Engineer: The target is UPF0235 protein Noc_3000 from Nitrosococcus oceani.

Target sequence: MAVRWYCWQQEALIIQIRLQPRAKGDEVIGPHGDRLKIRITAPPVEGKANTHLLRFLAKTFQVSRNQVYLLSGATSRDKRVRIEKPTKLLPGITPPIRKTVR

Starting nanobody, numbered sequentially along the chain: QVQLVESGGGLVQPGGSLRLSCAASGFTFKDHYMNWVRQPPGKGLEWVSDISALWNVKTYADSVEGRFTIIRDNDKKMVYLQMTSLKTEDTAVYYCARGPYGPYVSIRDWYFDYEGQGTQVTVSS

Co-folded model of the target and the binder:
Amino acid sequence: MAVRWYCWQQEALIIQIRLQPRAKGDEVIGPHGDRLKIRITAPPVEGKANTHLLRFLAKTFQVSRNQVYLLSGATSRDKRVRIEKPTKLLPGITPPIRKTVR
Amino acid sequence: QVQLVESGGGLVQPGGSLRLSCAASGFTFKDHYMNWVRQPPGKGLEWVSDISALWNVKTYADSVEGRFTIIRDNDKKMVYLQMTSLKTEDTAVYYCARGPYGPYVSIRDWYFDYEGQGTQVTVSS
């Protein structure tokens, strides 16, 4: 079984992230191995990168900030994040329940 | 008019291999998720695999992961399902199905649809 950069726990999305701070803009670069590469403008200082990342993810997945949690990697560029009940999905993410249309 | 034409099915022994093909036309193939779904005898449709439009991210049902590989060829507008280590439980009519347009898709708008006759795969001694 290949390790993926995301998985579902019921309606929550768990993402493994490689973060690049000090970028020119906020951008999802794409999956590389078992991590999703994300660039953000915030510097890697005193939790500013973490706060910025979580806000960026809330906007990206169209959820409230209180639905986005840093699970691990507070002092590392390699992070795990939980997003509860996302309403919009990044490219490459498949929902756990699919509907047929004919 | 969207058309999806499946081929490559047949009779194969357990442990065998088979490659299914799907020819697509009538839509912007490169911009859609593409899927394989199957209907085992006497059962409803079962999703098997999809591949994203952007980044070619491949996802599989637990029952086939490690044995099946989905492949897309945007130049030829083809989707393939390479099946190995086939089991009798894999017996089904297999359909190619078009998924959502995007790079980004609302989770509530997620879907797949299928148009073809499918291709029969029978795994039996």
């Amino acid at each position: 079984m290949a390790v993926r950069w995301y998985c579902w726990q019921q309606e929550a999305l768990i993402i493994q992230i490689r973060l690049q701070p000090r970028a020119k803009g906020d951008e999802v670069i794409g999956p590389h191995g078992d991590r999703l590469k994300i660039r953000i403008t915030a510097p890697p200082v005193e939790g500013k990168a973490n706060t910025h990342l979580l806000r960026f993810l809330a906007k990206t997945f169209q959820v409230s900030r209180n639905q986005v949690y840093l699970l691990s990697g507070a002092t590392s560029r390699d992070k795990r994040v939980r997003i509860e009940k996302p309403t919009k999905l990044l490219p490459g993410i498949t929902p756990p329940i699919r509907k047929t249309v004919r | 008019q969207v058309q999806l034409v499946e081929s490559g099915g047949g009779l194969v022994q357990p442990g065998g291999s088979l490659r299914l093909s799907c020819a697509a036309s009538g839509f912007t193939f490169k911009d859609h998720y593409m899927n394989w779904v199957r209907q085992p005898p006497g059962k409803g449709l079962e999703w098997v695999s999809d591949i994203s439009a952007l980044w070619n991210v491949k996802t599989y049902a637990d029952s086939v992961e490690g044995r099946f590989t989905i492949i897309r060829d945007n130049d030829k507008k083809m989707v393939y399902l390479q099946m190995t280590s086939l089991k009798t439980e894999d017996t089904a009519v297999y359909y190619c199905a078009r998924g959502p347009y995007g790079p980004y898709v609302s989770i509530r708008d997620w879907y797949f649809d299928y148009e073809g006759q499918g291709t029969q795969v029978t795994v039996s001694s």

Analyst: Every structure and outcome here is a prediction, and none is a measurement.

Engineer: What does Y114E do to the nanobody?

Analyst: Computed binding goes down. Y114 only grazes the target's V101, and with glutamate there the model finds no reliable pose. So light a contact does not explain the drop. The starting sequence remains the working design.

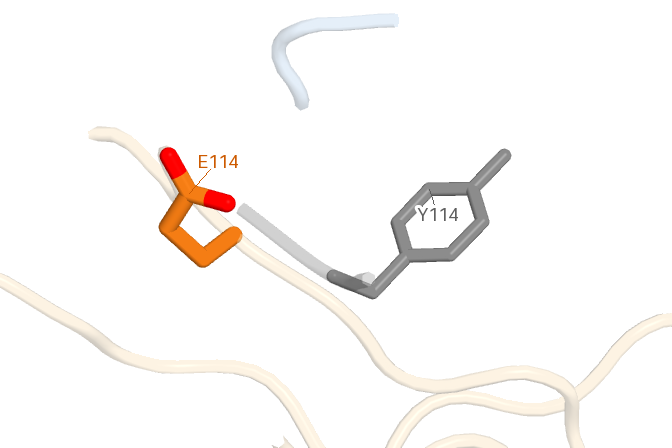
Y114E, with the old binder laid onto the new pose, the old side chain gray and the new one orange; target residues, blue in close-ups, are too distant to appear. Dashes in these pictures mark polar contacts in a single prediction; only those that persist from model to model count as bonds in the text.

Engineer: How about W110V together with Y111K?

Analyst: That mutant is predicted to bind far more weakly. W110 rests against the target's T94, P95 and R98, and Y111 against its V101. With both rings replaced, the binder cannot be placed with confidence. Lost aromatic packing is a plausible cause, but the pair does not separate the two changes.

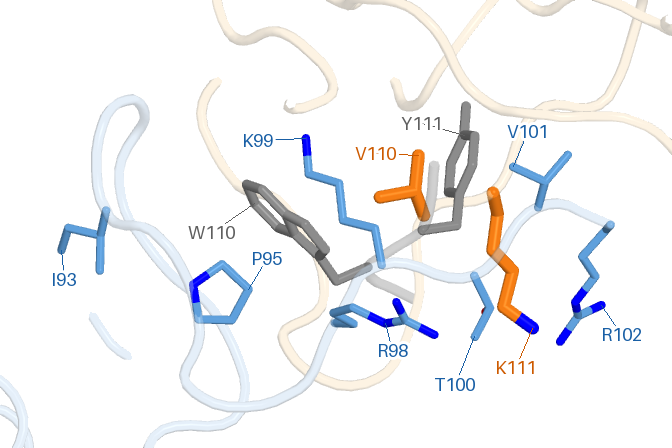
W110V and Y111K beside target residues including P95, R98 and V101.

Engineer: And Y33H with T59Q?

Analyst: This pair is computed to be unfavorable. Y33 hydrogen-bonds to the backbone of target G92, which histidine hardly reaches. Q59 keeps threonine's contact with target T94 and adds hydrogen bonds to the target's Y6, T94 and G92 backbone. Meanwhile, binder D50 and D113 lose their packing against target T94 and V101, respectively. The new bonds apparently fail to offset the losses, though either change could be responsible.

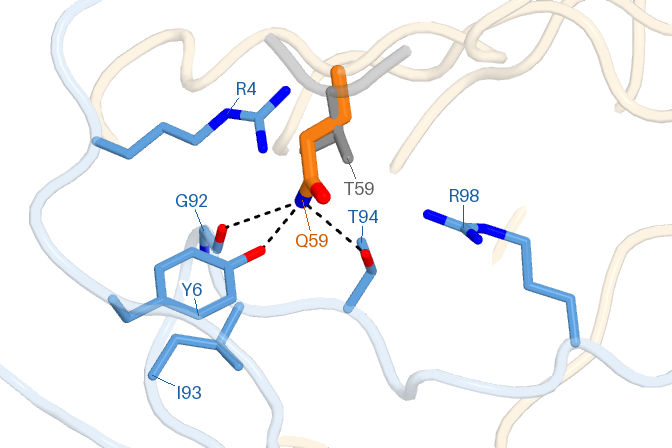
T59Q with target residues including Y6, G92 and T94.

Engineer: What happens with W110R alone?

Analyst: It is much less likely to bind, by the model, and no dependable pose emerges. Arginine is long, but lacks the broad ring that tryptophan lays against the target's T94, P95 and R98. It could also bring a positive charge close to that R98.

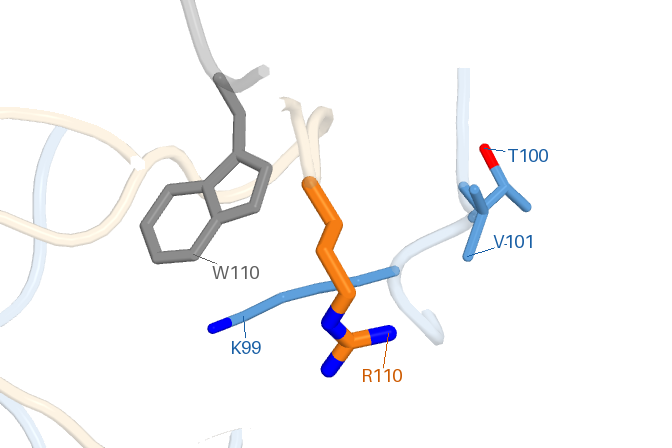
W110R, with the old binder laid onto the new pose, near target K99, T100 and V101.

Engineer: And W110G?

Analyst: Computed binding falls steeply, again without a trustworthy pose. Glycine removes the side chain and adds no charge, so repulsion cannot be the common explanation. Losing the tryptophan's packing fits every replacement so far.

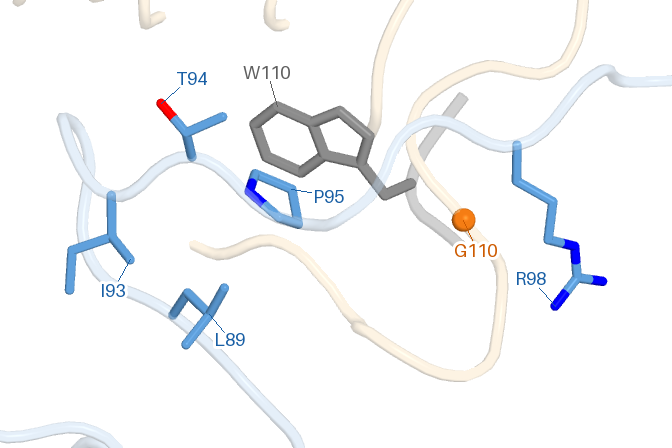
W110G with target L89, I93, T94, P95 and R98.

Engineer: What does Y104L do?

Analyst: Predicted binding is about the same. Tyrosine touches the target's K88, L90 and P91, while leucine keeps only L90. Elsewhere, binder I107 and F112 gain packing against target P86 and V101, but binder D50, P103 and S106 lose contacts, and the binder's own R98 approaches the like-charged target R102. The gains and losses may cancel, and the working design stays as it is.

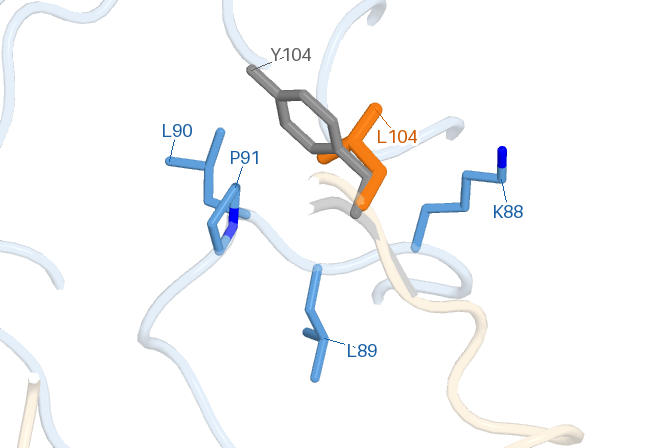
Y104L beside target K88, L89, L90 and P91.

Engineer: What about V57Y?

Analyst: That is expected to be a much weaker binder. V57 sits against G92 in a target loop, and the tyrosine mutant has no convincing pose. Glycine lets a neighbor come very close to the backbone, so there may be room for valine but not for a large ring.

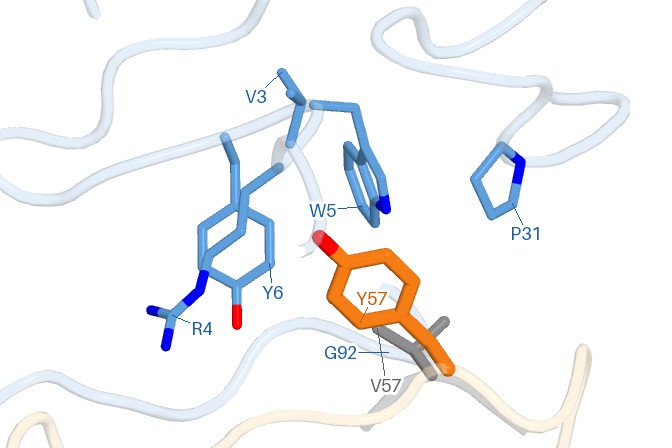
V57Y with target residues including Y6, P31 and G92.

Engineer: How does I107P fare?

Analyst: It is computed to be strongly unfavorable, leaving the pose uncertain. I107 nestles among the target's W8, T87, L89 and P95, and its backbone hydrogen-bonds to that of T87. Proline has no amide hydrogen to donate and restricts the loop's shape, so it could disrupt both the bond and the packing.

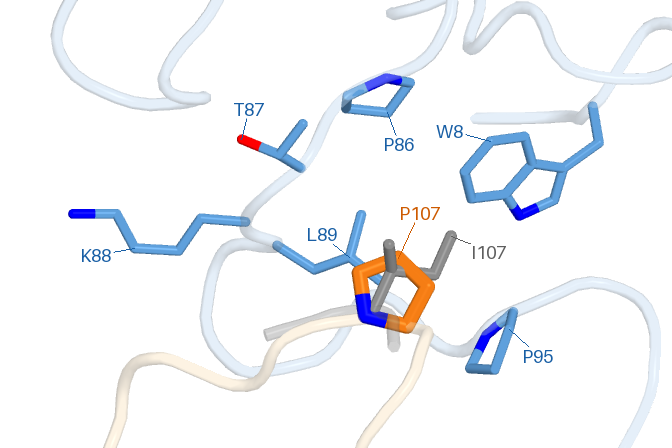
I107P among target residues including W8, T87, L89 and P95.

Engineer: What about Y33S plus F112A?

Analyst: The mutant is predicted to bind more weakly. S33 loses tyrosine's bond to target G92 and has no lasting contact. A112 gives up phenylalanine's packing against target R98 and T100, and its backbone bonds shift from target K99 and V101 to T100 and R102. Binder D50 also loses its salt bridge to target R98. New packing by binder V37, L45 and W47 seems not to compensate, but the two changes' effects cannot be separated.

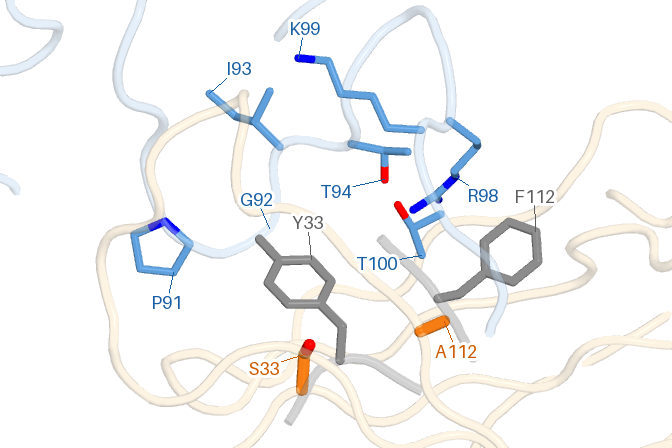
Y33S and F112A with target residues including G92, R98, K99 and T100.

Engineer: What does P103L do?

Analyst: Computed binding goes up, and this becomes the working design. Leucine touches target P91, just as proline does. Binder E65 gains a hydrogen bond to the backbone of target A2, while F112 loses its backbone bonds to target K99 and V101, and binder D113 loses its packing against that V101. These contacts do not clearly explain the gain. Leucine may fit the target's proline better, or let the binder loop relax.

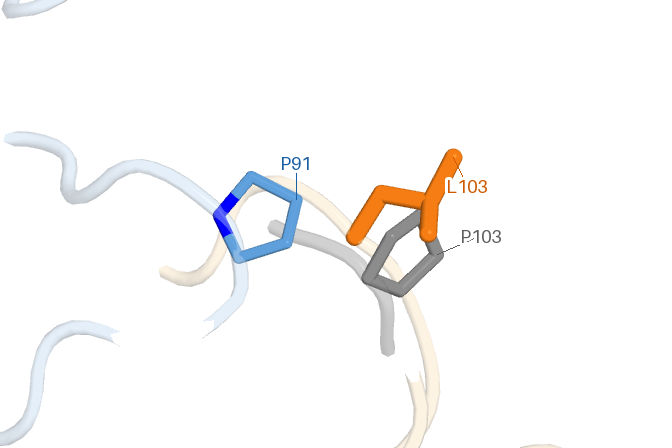
P103L beside target P91.

Engineer: On that background, what about R108K with F112V?

Analyst: It is predicted to bind more tightly, so both changes join P103L. R108 only brushes target K99, and K108 makes no persistent contact. F112 lies against target T100 and V101, whereas V112 touches target R98 and restores the backbone bonds to K99 and V101. Binder Y114 adds a backbone bond to target V101 and packing against R102, though the binder's E65 bond goes. Valine favors extended backbones, which may suit pairing with this target strand, but neither change can be credited alone.

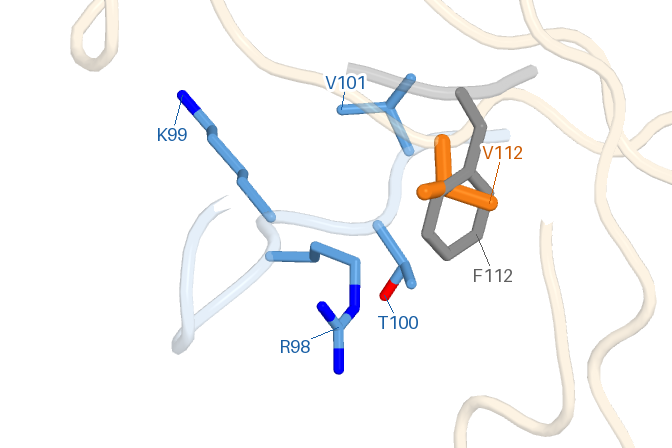
F112V alongside target R98, K99, T100 and V101.

Engineer: How about Y104F?

Analyst: It is less likely to bind, by the model, so Y104 stays. Both rings contact the target's K88, L90 and P91. Around them, binder Y33 switches its hydrogen bond from the backbone of target G92 to that of P91, binder W55 trades target V28 and I29 for G92, and binder D50 gains a salt bridge to target R98. Removing the hydroxyl may subtly reseat the binder, but leucine also lacks it and is tolerated in the starting design, so the cause is unclear.

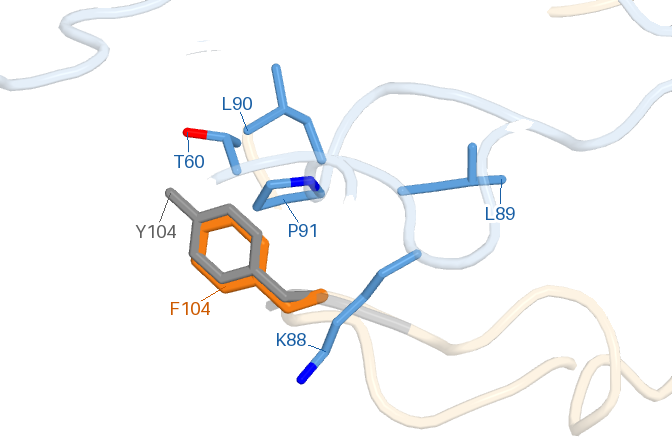
Y104F with target T60, K88, L89, L90 and P91.

Engineer: What does W110G do in the current working design?

Analyst: It is expected to be a far weaker binder here too, with no reliable pose. W110 still covers the target's T94, P95 and R98, and the changes carried forward apparently cannot replace that packing.

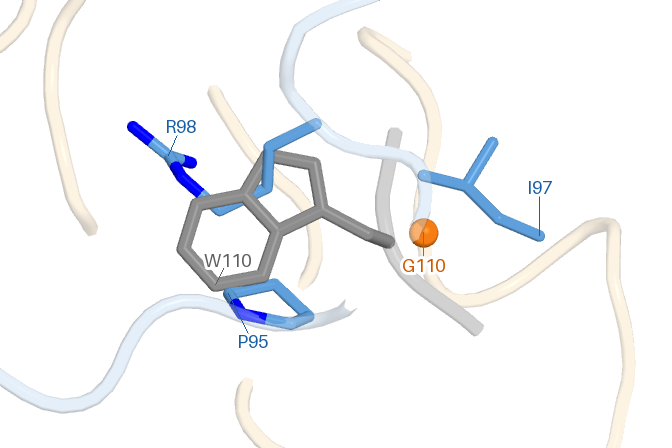
W110G, with the old binder laid onto the new pose, near target P95, I97 and R98.

Engineer: And Y104F combined with W110V?

Analyst: Computed binding drops sharply, and the model cannot settle on a complex. The pair alters the ring against target K88, L90 and P91 and removes the one against target T94, P95 and R98. Y104F alone costs less, which suggests that valine is too small to stand in for tryptophan.

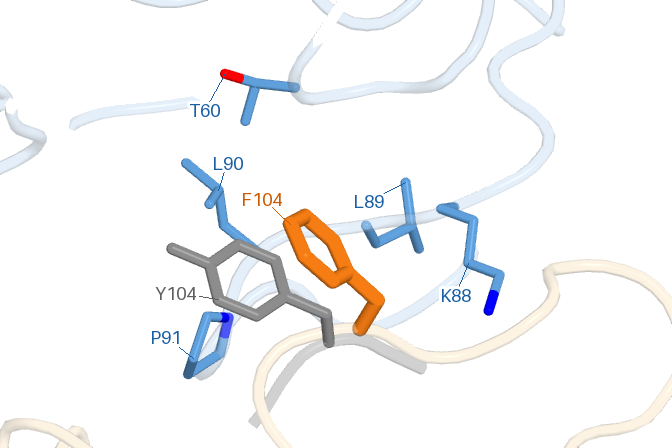
The Y104F change of this pair, with target T60, K88, L89, L90 and P91.

Engineer: What about Y101K?

Analyst: That change is computed to be favorable and enters the working design. Neither tyrosine nor lysine holds a steady contact with the target. The gains appear elsewhere, with binder L103 against target P91 and binder Y111 against target K99 and V101. The effect may be indirect, through the shape of the binder loop, but the contacts do not show how.

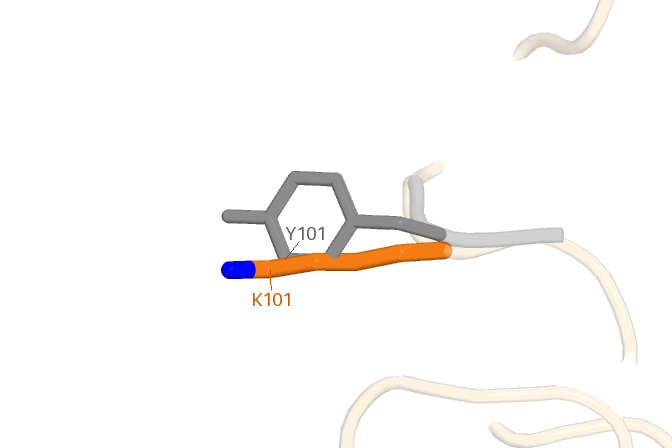
Y101K, with no target residue close enough to be drawn.

Engineer: Which design comes out best overall?

Analyst: The one carrying Y101K, P103L, R108K and F112V. It is predicted to bind far more tightly than the start, with a confidently modelled interface.

Final sequence: QVQLVESGGGLVQPGGSLRLSCAASGFTFKDHYMNWVRQPPGKGLEWVSDISALWNVKTYADSVEGRFTIIRDNDKKMVYLQMTSLKTEDTAVYYCARGPKGLYVSIKDWYVDYEGQGTQVTVSS

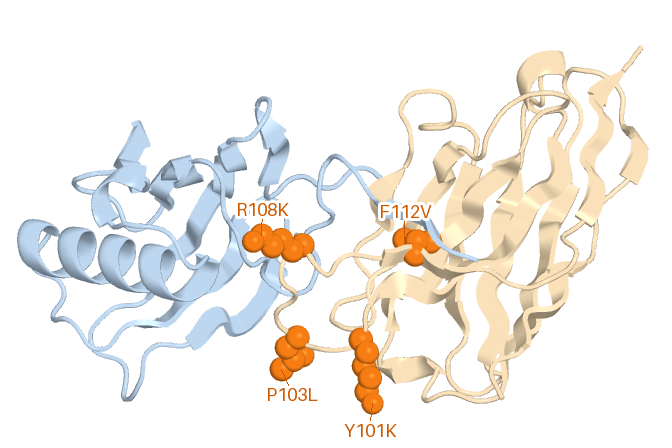
The whole final complex, with the target pale blue, the binder pale orange and the side chains from Y101K, P103L, R108K and F112V as orange spheres.

Engineer: So what does this target want from a binder?

Analyst: The predictions favor nonpolar packing and backbone pairing along the target's stretch from T87 to R102. On its loop, they favor the binder's large aromatic W110 against target T94, P95 and R98, and leucine over proline at binder position 103, against target P91. Binder V105 and I107 bond to the backbones of target L89 and T87. Binder Y33 and D50 supply hydrogen bonds to target G92 and T94, while W55 covers target P31 and P91 and a compact V57 meets target G92.

Along the target strand at K99 to V101, the predictions favor backbone pairing from binder positions 112 and 114, with tyrosines at 111 and 114 for packing. Valine suits 112, at least alongside K108, and lysine is preferred to tyrosine at binder position 101 despite making no steady contact.

They argue most strongly against replacing the binder's W110, putting proline at 107 or placing a bulky tyrosine at 57. Y114E, Y104F and both pairs that replace Y33 also lower computed binding, even when new hydrogen bonds appear.